Student: What is the target?

Tutor: A PAS/PAC sensor hybrid histidine kinase from Burkholderiaceae, possibly just one domain of it. Binding effects here, like the structures, come from modelling and have not been measured.

Student: Here is the target sequence: MTTVLFVDDHQDAADSLSAIATALGHHSAVAYDGASAVRLAAETAFDLIFLDVSLPDEDGRDTCERIRVGASQNATVIALTGYAEIRGTQEMQKFDDCFIKPLDIDELESLLNGRG

And the starting binder, an 80-residue miniprotein: SEEEREDRKAKRIAEKFKEFVIGQAAELNPEELEKVAKDTKRAMTYGFKLLAPKAKKRKEIVDEAIKRMREEYKEVKKNN

Backbone model:
């Protein structure tokens, strides 16, 4: 059982992924901007955070740094990006991993289960 | 084929949505069920575009899951 946060300014995308995680048996929350994500992550210790790097109010990297100083400091933070060429760059080093959208459902399930 | 594989993935997840809702059915009145069904249909429709983009039967899978959800809800309530 994983407590997961989905951060994406596209509300239908965040809501849909959250609903899928819930149907799969996990606790899920959503945030649609960086400020909300930091606030929720400070109020609840999430295990896993999917974070869109292109947020409307701030850089997703700054959001990640702010999350890491609070209640969710031990969360696995995974960046979601539409741009394959930035994967593995220094700019992405603040995240635990980076996946190119769209996210594969098998990959989502594996991450939620903490899999081996 | 990859299309068939993604159809199977979508169908599996749609079944999970239905099971999740029906597990709460005793606590829902009909108005609450319809709100959940509408929200679930939207979540599956958009979510499958994200997670199973090559699936060919997404709409059919979603529509069938919602139909079965409503049918099973009625069975739960008929016995009360």
């Amino acid at each position: 059982m994983t407590t997961v946060l989905f951060v994406d300014d596209h509300q239908d995308a965040a809501d849909s992924l959250s609903a899928i995680a819930t149907a799969l048996g996990h606790h899920s929350a959503v945030a649609y901007d960086g400020a909300s994500a930091v606030r929720l992550a400070a109020e609840t210790a999430f295990d896993l955070i999917f974070l869109d790097v292109s947020l409307p109010d701030e850089d997703g990297r700054d959001t990640c740094e702010r999350i890491r100083v609070g209640a969710s400091q031990n969360a696995t933070v995974i960046a979601l990006t539409g741009y394959a060429e930035i994967r593995g760059t220094q700019e992405m080093q603040k995240f635990d991993d980076c996946f190119i959208k769209p996210l594969d459902i098998d990959e989502l399930e594996s991450l939620l289960n903490g899999r081996g | 084929s990859e299309e068939e594989r993604e159809d199977r993935k979508a169908k599996r997840i749609a079944e999970k949505f239905k099971e999740f809702v029906i597990g709460q059915a005793a606590e829902l009145n009909p108005e609450e069920l319809e709100k959940v069904a509408k929200d679930t249909k939207r979540a599956m429709t958009y979510g499958f575009k994200l997670l199973a983009p090559k699936a060919k039967k997404r709409k059919e899978i979603v529509d069938e899951a919602i139909k079965r959800m409503r049918e099973e809800y009625k069975e739960v309530k008929k016995n009360n």

Where does it sit?

Tutor: Against the target's helical stretch from D12 to L24 and the region from P102 to E109. Target I20, L103 and I105 offer hydrophobic surface, flanked by acidic D12, D104, D106 and E109. Each candidate makes replacements in the baseline, the best binder so far.

Student: Does R12E/L50I/L51R make the binder less sticky?

Tutor: Yes, it is predicted to be less sticky. No reliable pose emerges, so explanations are inferences. On helix 1, R12 pairs with target D106 and E109, which would repel glutamate. On helix 2, arginine would put charge where L51 meets target L17, I20, L103 and I105.

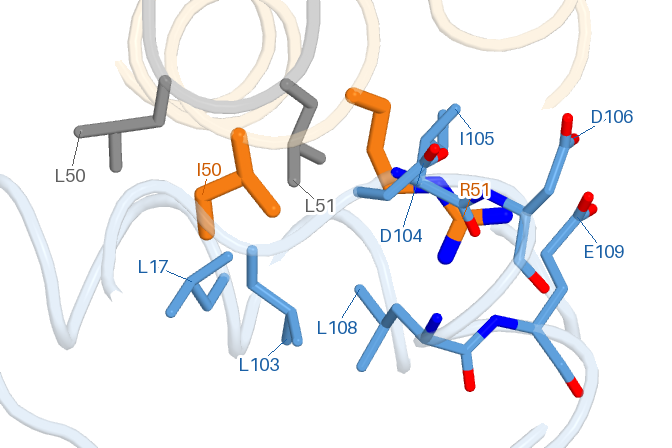
L51R and L50I overlaid on the baseline pose near target L17, L103 and I105, with old side chains gray, new ones orange and target residues blue. Throughout, dashed lines are the polar contacts of just the one model drawn; only those that persist from model to model count as bonds in the text.

Student: Does K9H/R12H/Y46F lose or gain affinity?

Tutor: It loses predicted affinity, and its placement is uncertain. Mostly neutral histidines probably cannot sustain the salt bridges from K9 and R12 to the target's acidic patch.

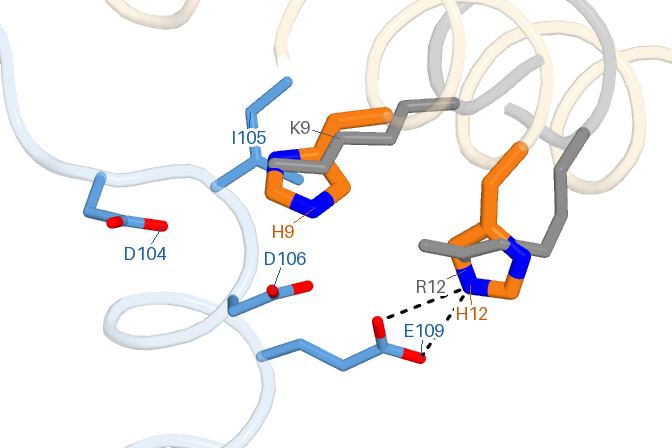
K9H and R12H near target D104, D106 and E109.

Student: Verdict on R42S/L50F/L51F?

Tutor: Detrimental in the model, with no dependable pose. Serine cannot keep R42's salt bridge to target D12, and the phenylalanines may crowd the surface around target A13 and I20.

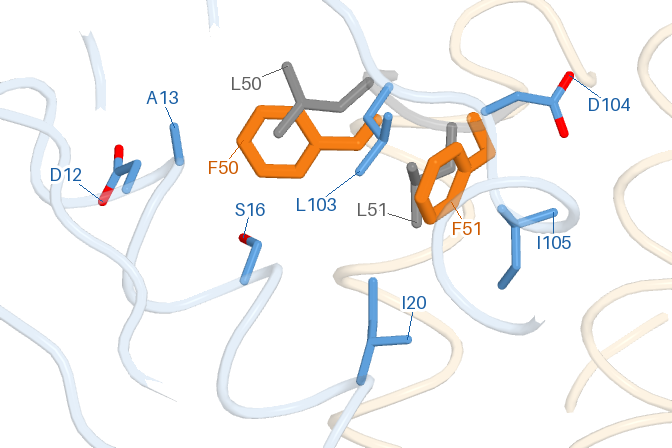
L51F and L50F near target A13, I20 and L103.

Student: Would K16L/A43L/G47E/L51M leave binding unaffected?

Tutor: No, predicted binding drops sharply, without a settled pose. Binder G47 lies just off target S16 and I20, perhaps leaving no room for glutamate, though any of the replacements could contribute.

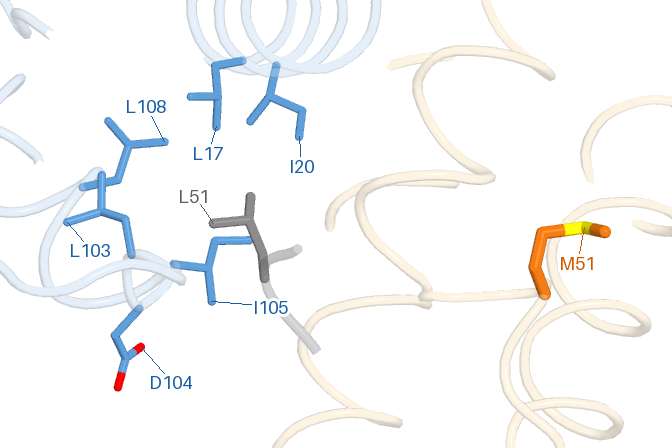
L51M overlaid on the baseline pose near target L17, I20 and I105.

Student: Tighter or looser after F17T/F20L?

Tutor: Looser, by prediction, and the docking is unclear. These helix 1 rings cover target A19, I20, T22 and A23, so shrinking both may sacrifice too much packing.

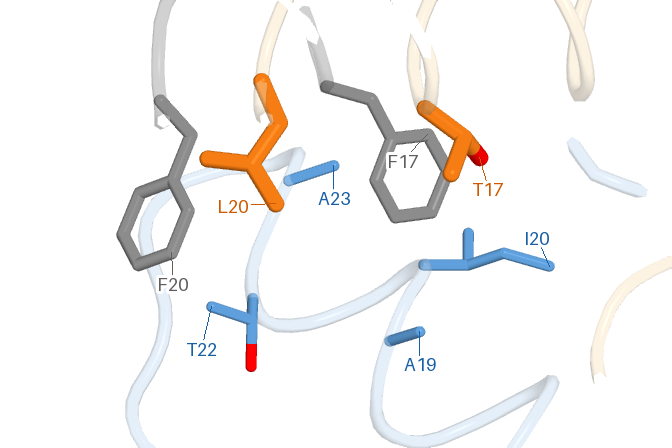
F20L and F17T near target A19, T22 and A23.

Student: Is A43L/L51I an upgrade?

Tutor: Yes, a predicted upgrade, and the new baseline. L43 keeps the hydrogen bond to target S16 and adds contact with D15 and A19. I51 retains target I20 and I105 but gives up L17 and L103. Binder K16 settles against target A23, while the K9–D104 and R12–D106 salt bridges disappear. The added packing may outweigh those losses.

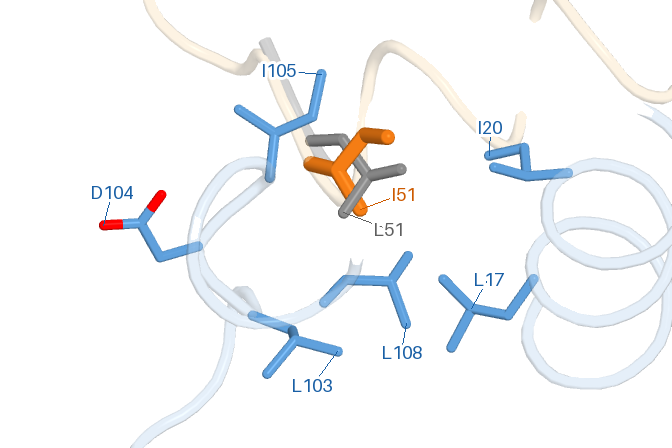
L51I near target I20, L103 and I105.

Student: Is the binder less sticky with R5Y/K9N/P53I?

Tutor: Yes, far less in the prediction, with no trustworthy pose. R5 and K9 both pair with target D106, and neither replacement is charged. Binder P53 has no steady contact, but may shape its loop.

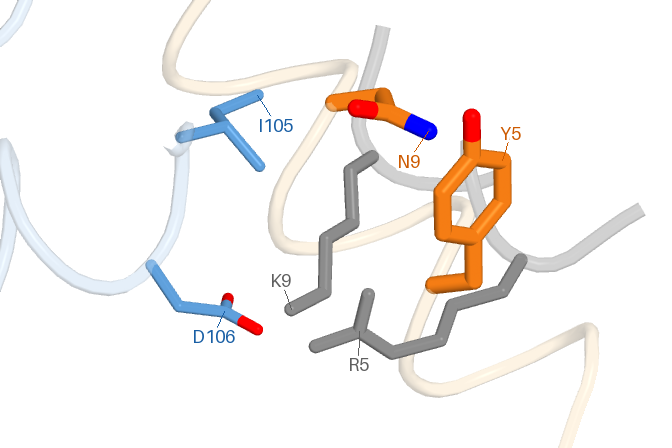
K9N and R5Y overlaid on the baseline pose near target I105 and D106.

Student: Does E6Y/K16L/F17I/L50M gain or lose affinity?

Tutor: It gains predicted affinity and becomes the baseline. E6 had no steady partner, whereas Y6 hydrogen-bonds to target D104 and rests against it and I105. Flexible M50 reaches beyond target A13 to L17 and P102. L16 and I17 both touch target A23, though I17 drops A19 and I20, and L43 also loses A19. The new contacts at 6 and 50 are plausible causes, but neither is isolated.

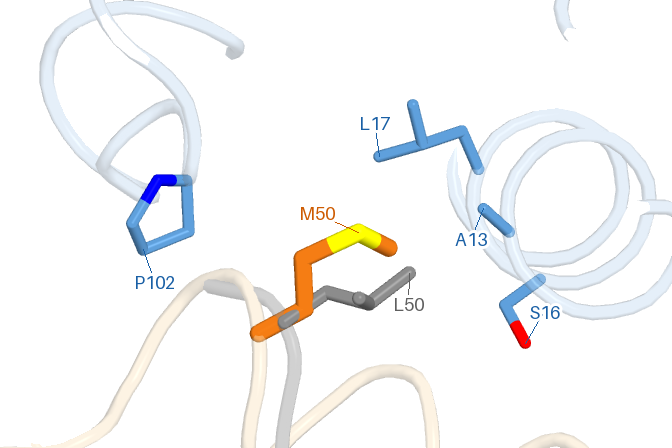
L50M near target A13, L17 and P102.

Student: What's the verdict on L43A/M50Q?

Tutor: Strongly detrimental, as modelled. A43 only grazes the target, losing leucine's contacts with D12, D15 and S16. Q50 hydrogen-bonds to target S16 and the A13 backbone but leaves P102. Binder I13 and L16 lose contacts too, although I51 gains target L108. The new hydrogen bonds apparently cannot repay the lost packing.

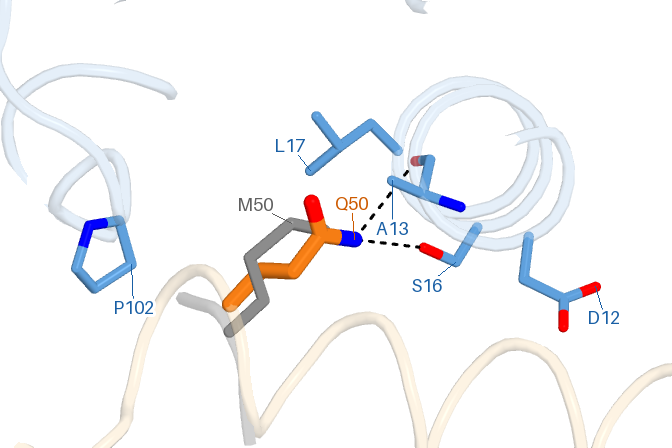
M50Q near target A13, S16 and L17.

Student: Is binding unchanged by R5Q/K9M/I13S/M50Q?

Tutor: No, it is expected to drop. The pose shifts, and the salt bridges from positions 5 and 9 vanish, although R12 regains target D106. S13 loses target I105, Q50 moves toward H10 and D12, and binder Y6 trades D104 and I105 for P102. Helix 1 seems to lose its anchoring.

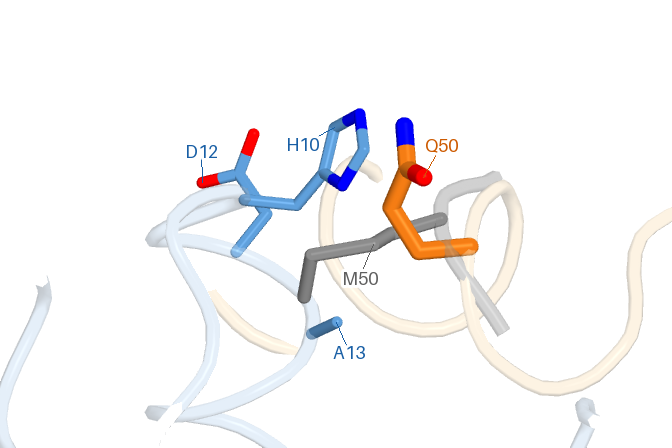
M50Q near target H10, D12 and A13, with the old binder overlaid on the new pose.

Student: Does Y6K/R42K/L43I/Y46H bind tighter or looser?

Tutor: Much looser, the model says. K6 forms salt bridges with target D104 and D106 but loses tyrosine's packing. On helix 2, K42 loses target D12, I43 keeps only S16, and H46 loses A13. Extra charge pairing does not appear to compensate.

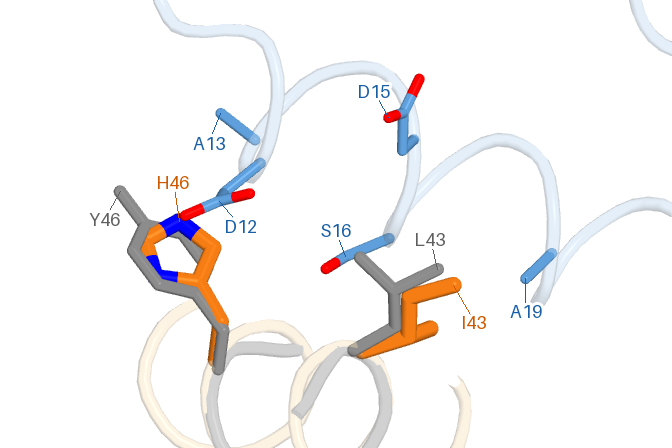
Y46H and L43I near target D12, A13 and S16.

Student: Would R5T/I13Y/M50S be an upgrade?

Tutor: No, a large predicted downgrade, with placement unresolved. Threonine forfeits the salt bridge to target D106, tyrosine may be too bulky between I20 and I105, and serine is probably too short to reach L17 and P102.

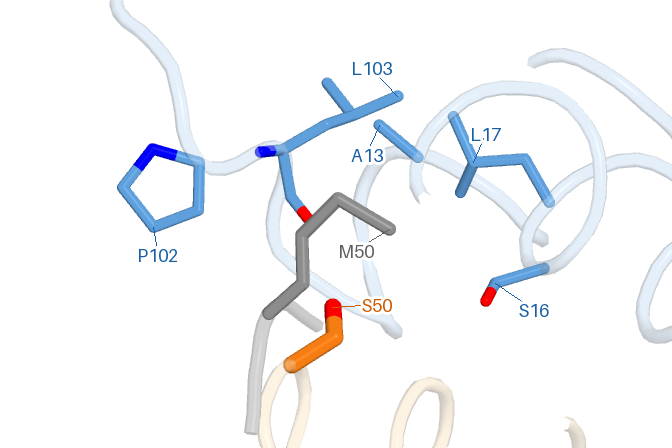
M50S overlaid on the baseline pose near target A13, L17 and P102.

Student: Does R5Q/L16F/L43M reduce stickiness?

Tutor: Yes, greatly in the computed result, and no pose is convincing. R5's charge again goes. Phenylalanine and methionine stay hydrophobic, but may fit less well than the leucines at target A23 and D15.

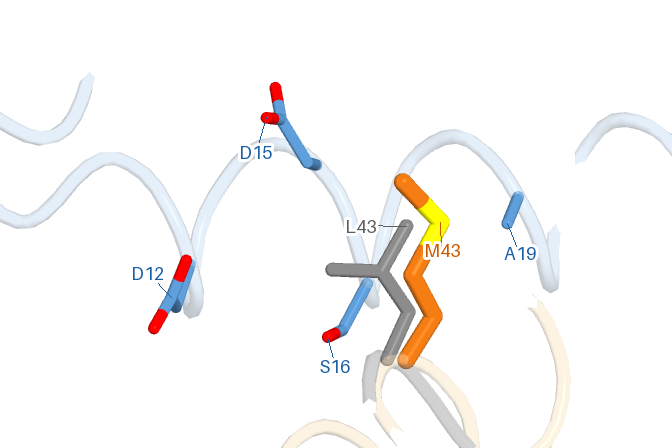
L43M near target D12, D15 and S16.

Student: Is affinity lost or gained with L16W/F20H?

Tutor: Predicted affinity falls steeply, leaving the pose in doubt. Tryptophan may overcrowd target A23, while histidine offers T22 a more polar partner than F20 does.

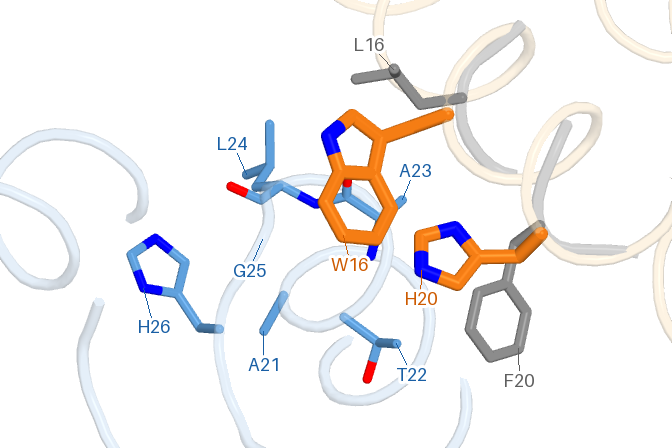
L16W and F20H overlaid on the baseline pose near target T22, A23 and L24.

Student: And the verdict on Y6M/R12L/L16I?

Tutor: Very detrimental by prediction, with no firm pose. Methionine lacks Y6's hydroxyl for target D104. R12 only brushes the target here, yet its charge may matter, as may leucine's shape at 16.

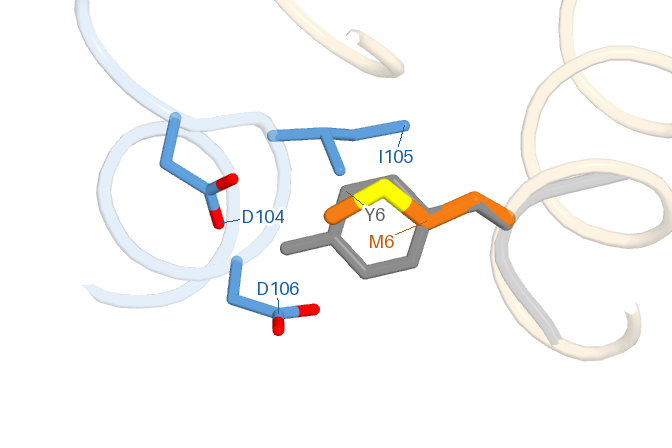
Y6M overlaid on the baseline pose near target D104 and I105.

Student: Does I17T/Y46F/E60K leave binding as it is?

Tutor: No, predicted binding rises, making this the baseline. F46 keeps target D12 and A13 and adds H10, while binder A52 gains target I105. T17 only skims target A23, and K60, on helix 3, has no steady contact, though its charge may suit this acidic target. Y46F and threonine at 17 both appeared in losing candidates, so accompanying changes seem to matter.

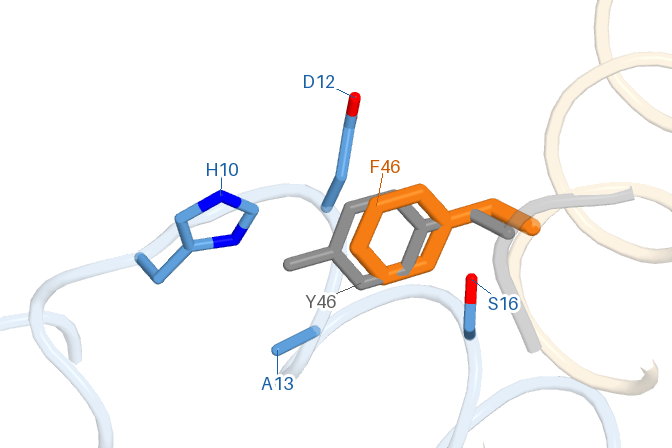
Y46F near target H10, D12 and A13.

Student: Tighter or looser with D39N/K54N/R58S?

Tutor: Far looser in the prediction, without a credible pose. None of these positions steadily touches the target, so contacts don't explain it. The binder's own fold or charge might be involved.

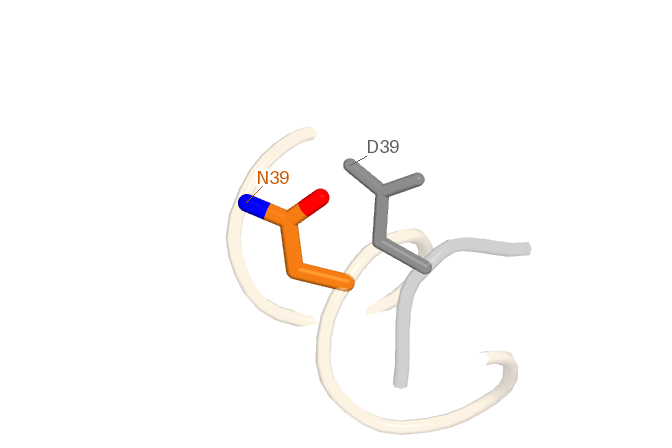
D39N, with no target residue close enough to draw.

Student: Which design comes out best?

Tutor: The one carrying E6Y/K16L/F17T/A43L/Y46F/L50M/L51I/E60K. Its predicted binding is far better than the start's, and its modelled interface is confident: SEEERYDRKAKRIAELTKEFVIGQAAELNPEELEKVAKDTKRLMTFGFKMIAPKAKKRKKIVDEAIKRMREEYKEVKKNN

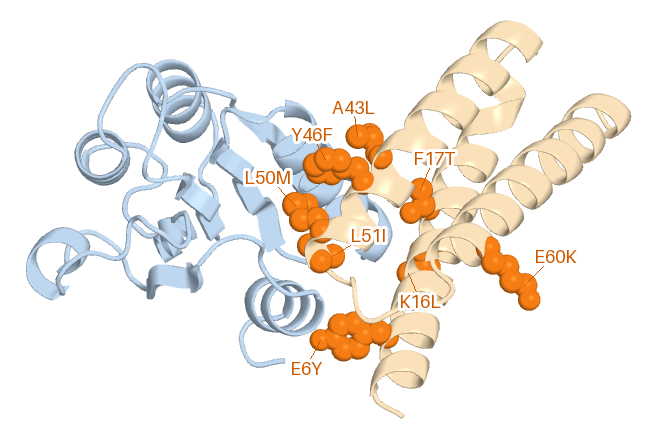
The final complex, with the target pale blue, the binder pale orange and side chains differing from the start as orange spheres.

Student: So what does this target want?

Tutor: The predictions favor a hydrophobic center with positive edges. Binder I13 and I51 cover target I20 and I105, M50 spans A13, L17 and P102, and L43 and F46 line the stretch from H10 to S16. L16 and F20 meet target A23 and T22, while position 17 tolerates something small. Y6 supplies both a ring and a hydrogen bond at target D104. Binder R5, K9 and R12 pair with the D106/E109 patch, and R42 with D12.

The predictions argue against removing those positive charges, putting polar residues at 50, or adding bulk at 13 and 16. Since replacements always came in groups, these preferences remain inferences, and even positions away from the interface deserve care.